# Mutating a minibinder against a fatty acid-binding protein

The target is a fatty acid-binding protein from Parasitiformes.

Target sequence: MAAAFVGKWKLHESENFDEFLKALGVGLAWRKLGQTSKPTVEIKVEGDDWSIKTHTMLKTSELKFTLGKEFDEDRMDGSRVKSKVTLEDGKLVQKQSGDKEVTIVREVKDNALHVVCSIDDVVSTRKYLKE

Starting binder: GRREEIEEAIEILEEFVEKLRENGEEEAAEAYEEILELFRDARDGKPSRNPEDREIIRELMPDFRNPGRFPFLLPQ

Predicted starting complex, target first:
């Protein structure tokens, strides 16, 4: 249910994110700096229109999209990719089409936002708790 | 020139460190401060301590030329 995603979420756990970033082609310096990052994510929903804001002390960004409609996105590897997001069985599924295909699946379970990032065989899981 | 680009990166890094420390993000501040010292050494003509330090500067310099496109924000 889309309403379950709405709110502010703070990063609590992160597994294998360095390997995901490495597979994405992110360099050593940004990977080292990124390990210290503790983002807050704010999700808002109006019908099929979504906003996912990510906030750290150094930067705030916003991903705005309509479910099922392709959009352009700046990706963490510095590339510009095509992205599309659908809601499938209560999971928010984002697919980024570029030189490397990335899937990001978001699911709310037990008042935690679970984010699973996949590229090839590399899978990273991040868990956010509601603020 | 090159010196001006390095000095601009230093200013950005100093701002990041200050902001992180003001907000109690000490682990992050220490990480950025290590990078800041590499850039200061490069500005001052000091030899690189190891090849990794040169690679770090090489990686980051293009991003500091275009700071509005920093890829280090983690939206996942």
């Amino acid at each position: 249910m889309a309403a379950a995603f709405v709110g502010k979420w703070k990063l609590h756990e992160s597994e294998n994110f360095d390997e995901f970033l490495k597979a994405l082609g992110v360099g050593l310096a940004w990977r080292k700096l990124g390990q210290t990052s503790k983002p807050t994510v704010e999700i808002k929903v109006e019908g099929d229109d979504w906003s996912i804001k990510t906030h750290t002390m150094l930067k705030t960004s916003e991903l705005k999209f309509t479910l099922g409609k392709e959009f352009d996105e700046d990706r963490m590897d510095g590339s510009r990719v095509k992205s599309k997001v659908t809601l499938e069985d209560g999971k928010l599924v984002q697919k980024q089409s570029g030189d490397k295909e990335v899937t990001i699946v978001r699911e709310v379970k037990d008042n935690a936002l679970h984010v699973v990032c996949s590229i090839d065989d590399v899978v990273s899981t991040r868990k956010y708790l509601k603020e | 020139g090159r010196r001006e680009e390095i000095e601009e990166a230093i200013e950005i890094l100093e701002e990041f460190v200050e902001k992180l420390r003001e907000n109690g993000e000490e682990e992050a501040a220490e990480a950025y401060e290590e990078i800041l010292e590499l850039f200061r050494d490069a500005r001052d003509g000091k030899p690189s301590r190891n090849p990794e330090d040169r690679e770090i500067i090489r990686e980051l310099m293009p991003d500091f030329r275009n700071p509005g496109r920093f890829p280090f924000l983690l939206p996942q």

All structures and binding effects described here come from computation rather than experiment.

## Step 1: I6V and E52D

In the starting binder, our first baseline, I6 in helix 1 has no lasting target contact, while E52 in helix 3 touches target L28 and forms a salt bridge with target K32. What happens when both are shortened?

Predicted binding is about the same, so neither mutation is kept. D52 loses both contacts, suggesting that they are dispensable or offset by new ones in binder helix 4.

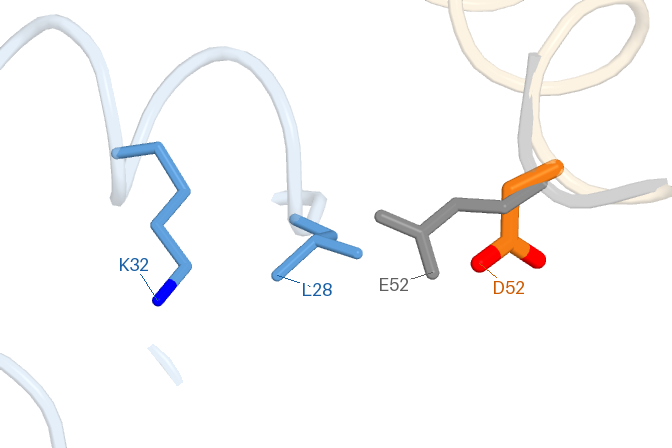
E52D near target L28 and K32, with the old side chain gray, the new one orange and target residues blue. Only one of the repeated predictions is pictured each time, with dashes for its possible hydrogen bonds; some don't hold up in repeat predictions, and the text doesn't count them.

## Step 2: F16Q

Binder F16, in helix 1, rests against target L58. Can glutamine take its place?

The variant is predicted to bind far worse and is dropped. Q16 only grazes L58, and binder I35 loses target L33. A polar amide probably covers the leucine poorly compared with an aromatic ring.

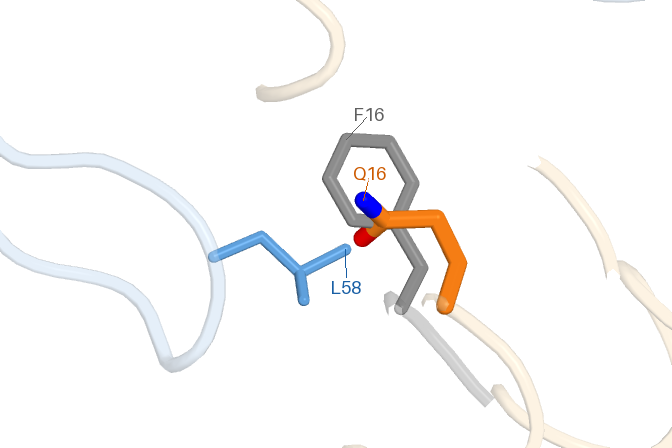
F16Q beside target L58.

## Step 3: F70W and F72I

In binder helix 4, F70 brushes target K59 and F72 lies against target W30. What follows from enlarging one ring and removing the other?

The pair is predicted to bind worse, and the baseline stands. W70 gains target W30, L58 and a backbone hydrogen bond to K59, while I72 moves to target K59, T60 and S61. However, binder L20 and Y32 both lose L58, so the tryptophan may displace useful packing. Neither mutation is tested alone.

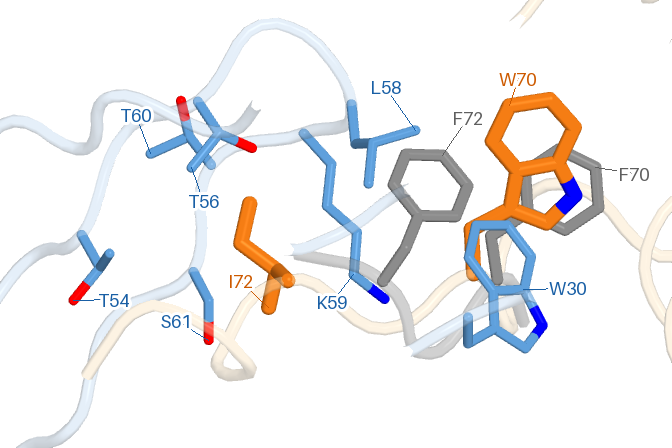
F70W and F72I near target W30, L58, K59, T60 and S61, with the old binder laid onto the new pose.

## Step 4: A31T and F72H

Binder A31, in helix 2, scarcely reaches target L33 and T36, and binder F72 leans on target W30. How do more polar residues fare here?

This design is predicted to bind better and becomes the baseline. T31 packs against target K32 and L33. H72 stays against W30 and adds hydrogen bonds to it and to the backbone of target M76. Threonine plausibly fills a gap while histidine combines a flat ring with polar atoms, but their contributions cannot be separated.

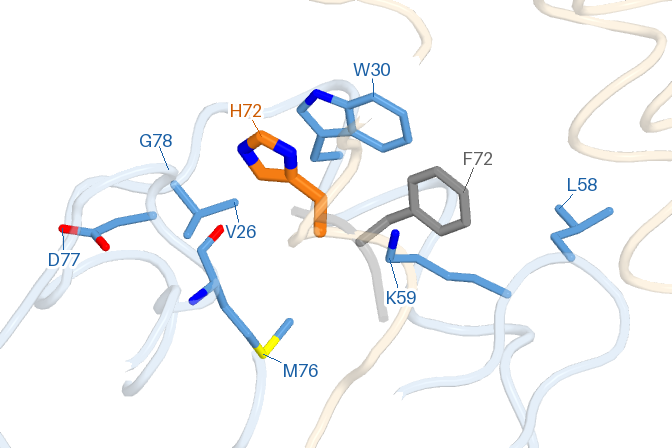
F72H among target residues including W30, K59 and M76.

## Step 5: D63E and L74P

Binder D63, in helix 3, touches and hydrogen-bonds to target W30. L74, in the binder's tail loop, lies along target strand residues T54, K59, T60 and S61. What do a longer acid and a proline do?

Together they are predicted to bind worse, so both are set aside. E63 hardly meets W30, and P74 leaves the strands for target M76. Either loss could contribute.

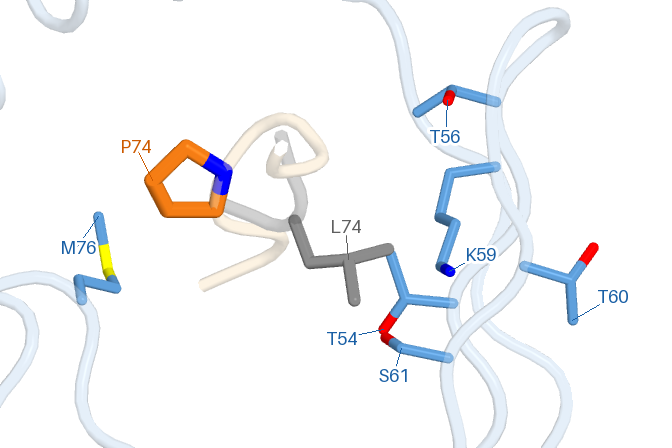
L74P with target T54, T56, K59, T60, S61 and M76.

## Step 6: L74P

What if binder L74, lying along those same target strands, becomes proline while D63 stays?

The single mutant is predicted to bind far worse than the baseline and is discarded. P74 retains only target T54, and binder R69 and H72 lose hydrogen bonds to target K59 and M76, respectively. Proline's short, rigid ring probably disturbs the tail's fit. The contacts do not explain why the penalty is smaller alongside D63E.

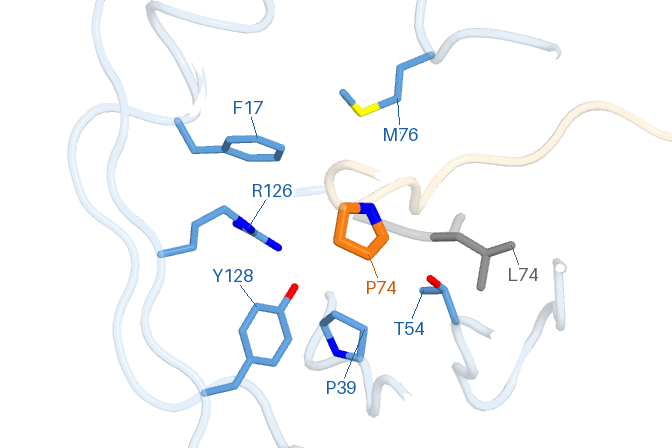
L74P near target P39, T54 and M76, with the old binder laid onto the new pose.

## Step 7: F70V and Q76Y

Binder F70 now touches target W30. The binder's terminal Q76 contacts target I104 and hydrogen-bonds to target R106 and, through its backbone, R126 and Y128. How does shrinking the first and enlarging the second turn out?

The result is predicted to bind worse, leaving the baseline in place. V70 still meets W30. Y76 nestles among target F17, F20, M76, I104 and C117, and swaps the R106 bond for one to target Q96. Binder R69, though, loses its bonds to target K59 and D74, and such losses may outweigh the added packing.

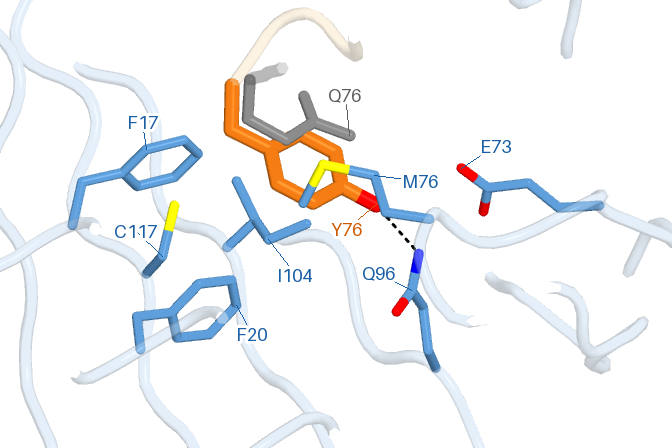
Q76Y with target F17, F20, M76, Q96, I104 and C117.

## Step 8: P62E

Binder P62 sits in helix 3 without a stable target contact. Does glutamate there matter?

It does: the mutant is predicted to bind better, and P62E joins A31T and F72H in the baseline. E62 has no stable contact either, but the pose shifts, bringing binder E55 and I56 against target L28 and binder F64 against target W30. Proline interrupts helical hydrogen bonding, so removing it likely lets helix 3 settle more favorably.

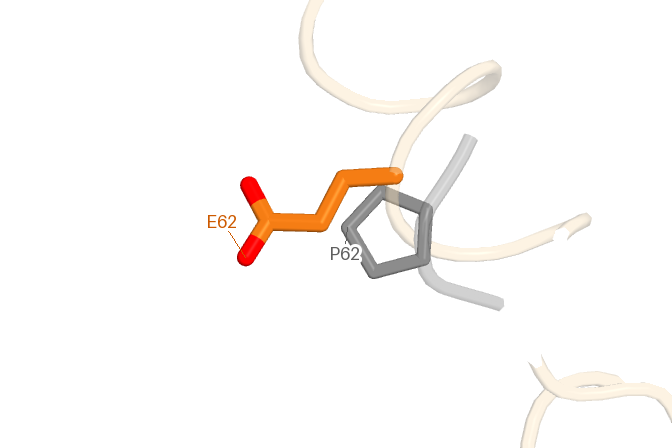
P62E, with no target residue near enough to draw.

## Step 9: L20R and E34S

Binder L20, in helix 1, presses on target L58, while binder E34, in helix 2, just skims target K32. What comes of arginine and serine here?

This variant is predicted to bind far worse and is not kept. R20 leaves L58 to touch target M57 and hydrogen-bond to its backbone, and S34 makes no lasting contact. Binder K19 also loses L58. Uncovering that leucine is a likely cause, although serine may also weaken helix 2.

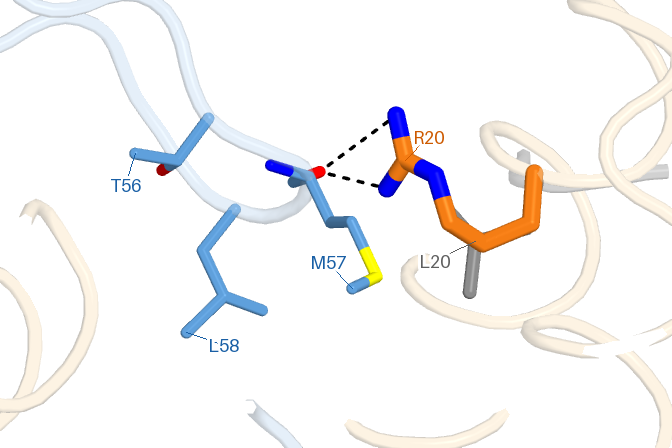
L20R beside target T56, M57 and L58.

## Step 10: Y32V and D63F

Binder Y32, in helix 2, spans target L33 and L58, and binder D63 hydrogen-bonds to target W30. What if the first gives up a ring and the second gains one?

The design is predicted to bind far worse, so the baseline holds. In a shifted pose, V32 only brushes L33, and F63 meets W30 without the hydrogen bond. Valine seems too short to bridge the leucines, though the lost bond may matter too.

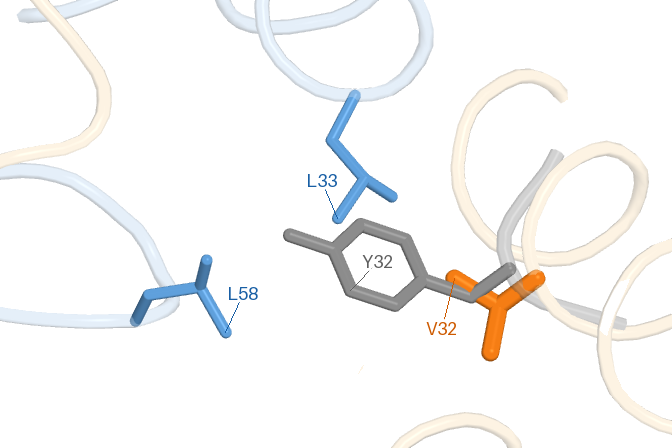
Y32V with target L33 and L58.

## Step 11: N23Q

Binder N23, in helix 1, sits against target M57. How much difference does an extra methylene make?

A large one: the mutant is predicted to bind far worse and is dropped. Q23 trades packing for a hydrogen bond to the M57 backbone, while binder Q76 loses contacts at target T54, T56 and K59. Side-chain length appears important here, though the contacts hardly explain so large an effect.

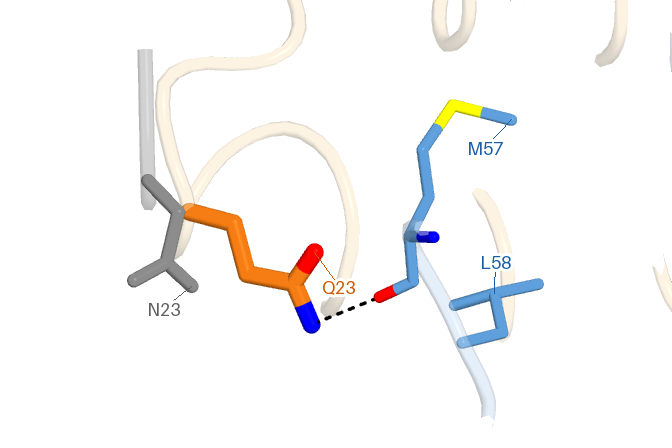
N23Q next to target M57 and L58.

## Step 12: E34F and L73V

Binder E34 grazes target K32, and binder L73, in helix 4, rests on target W30. What do phenylalanine and valine bring?

The pair is predicted to bind far worse, and neither is retained. F34 finds no steady partner, and V73 leaves W30, only skimming target M76. The pose shifts, and binder H72 loses its backbone hydrogen bond to target K59. Valine, branched close to the backbone, may suit this helix less well than leucine.

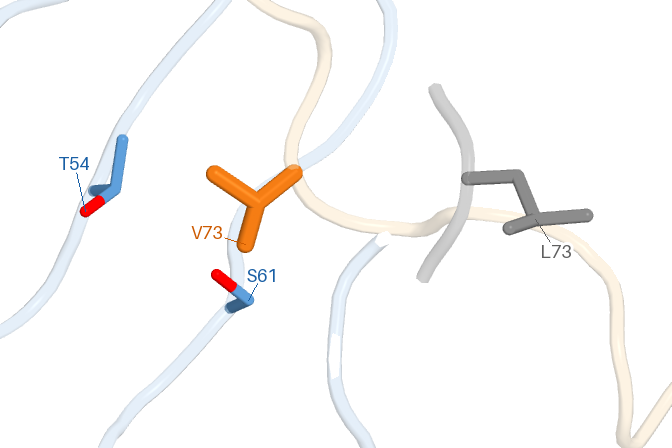
L73V near target T54 and S61, with the old binder laid onto the new pose.

## Step 13: N23I and T31I

Binder N23 touches target M57, and binder T31 touches target K32 and L33. How does isoleucine serve at both sites?

With both mutations the design is predicted to bind far worse, and the baseline is unchanged. I23 scarcely reaches M57, and I31 only grazes target K32 and T36. As the pose shifts, binder Y32 loses target L58. The added hydrophobic bulk apparently fits poorly at one site or both.

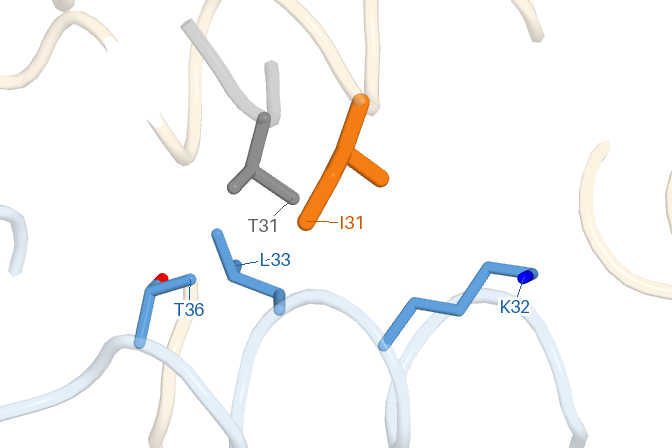
T31I with target K32, L33 and T36.

## Step 14: E52V and L73I

Binder E52 lies against target L28, and binder L73 against target W30. What happens when both become beta-branched?

The variant is predicted to bind far worse and is set aside. V52 hardly touches L28, and I73 turns to target L21. The pose changes, and binder H72 and L74 lose their backbone hydrogen bonds to target K59. Since losing the contacts at position 52 is tolerated in step 1, L73I is the likelier cause, though it is not isolated.

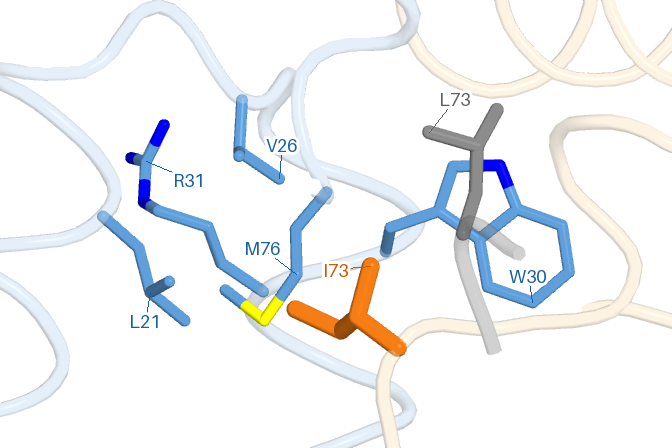
L73I near target L21, W30 and M76, with the old binder laid onto the new pose.

## Step 15: E27K and E59W

Binder E27, in helix 2, touches target T36. Binder E59, in helix 3, contacts target G27 and A29 and hydrogen-bonds to the target backbone at L28 and A29. What follows from replacing both acids?

The design is predicted to bind far worse and is discarded. No reliable pose emerges, so its contacts are unknown. E59 probably caps exposed backbone NH groups at the start of a target helix, which tryptophan cannot do. The charge reversal at binder position 27 may also contribute.

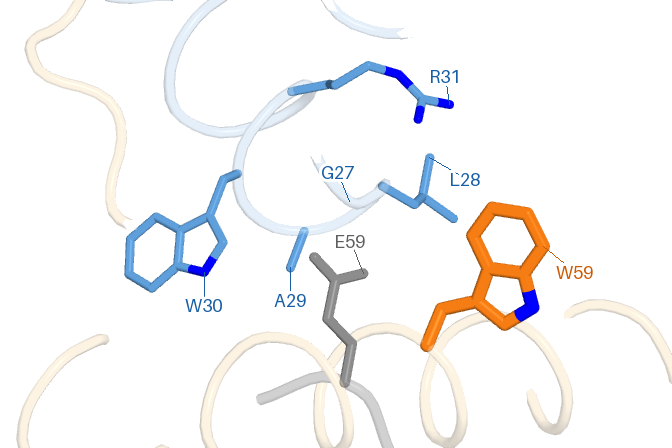
E59W beside target G27, L28, A29, W30 and R31.

## Step 16: E52Y and E59M

Binder E52 touches target L28, while binder E59 bonds to the target backbone at L28 and A29. Can tyrosine and methionine stand in?

This pair is predicted to bind far worse, so the baseline remains. Again the binder cannot be placed with confidence. Methionine lacks the carboxylate, and the shared result of both E59 variants points to that group's importance, although each carries a second mutation.

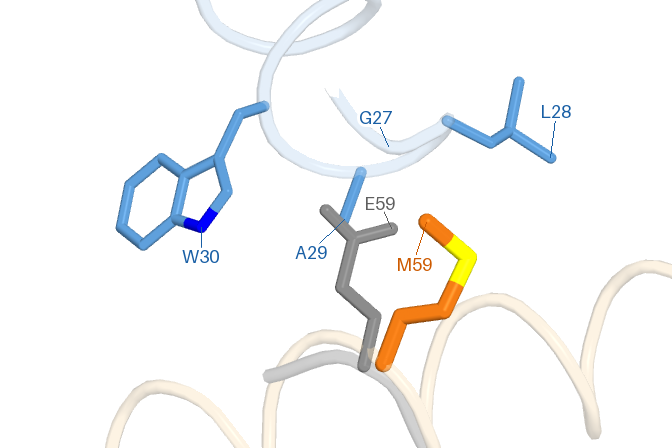
E59M near target G27, L28, A29 and W30, with the variant laid onto the earlier design's pose.

## The design with A31T, P62E and F72H

The best design carries these three mutations. It is predicted to bind far better than the start, with a confidently modelled interface.

Final binder: GRREEIEEAIEILEEFVEKLRENGEEEAAETYEEILELFRDARDGKPSRNPEDREIIRELMEDFRNPGRFPHLLPQ

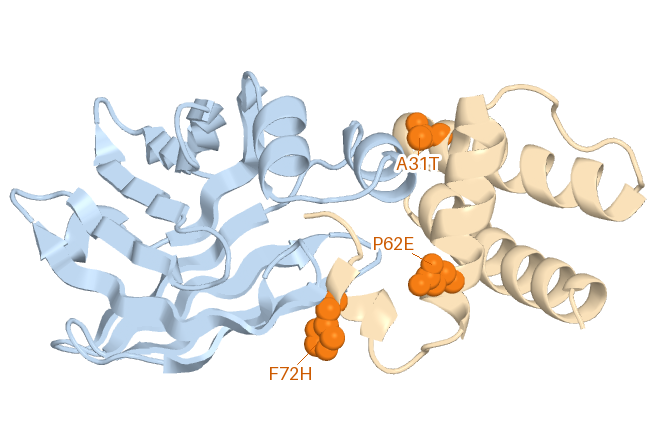
The final complex, with the target pale blue, the binder pale orange and the side chains changed by A31T, P62E and F72H as orange spheres.

## What this target wants from a binder

The predictions favor hydrophobic cover for target L58 and L33, supplied by binder F16, L20 and I35, with aromatic Y32 spanning both leucines. Beside these, they favor compact polar residues at binder N23 and T31.

In binder helix 3, they favor glutamate at 59 to meet the target backbone, aspartate at 63 to hydrogen-bond to target W30, and glutamate over proline at 62. Toward the binder's tail, they favor H72, L73 and L74: the leucines cover W30, while the backbones of H72 and L74 bond to target K59. Binder Q76 adds hydrogen bonds to the target's strands. Many of these preferences are inferred from paired mutations.

The predictions argue against uncovering target L58, removing the acid at binder position 59, lengthening N23, or placing a beta-branched residue at 73 or proline at 74. They also disfavor adding bulky aromatics at the expense of existing contacts.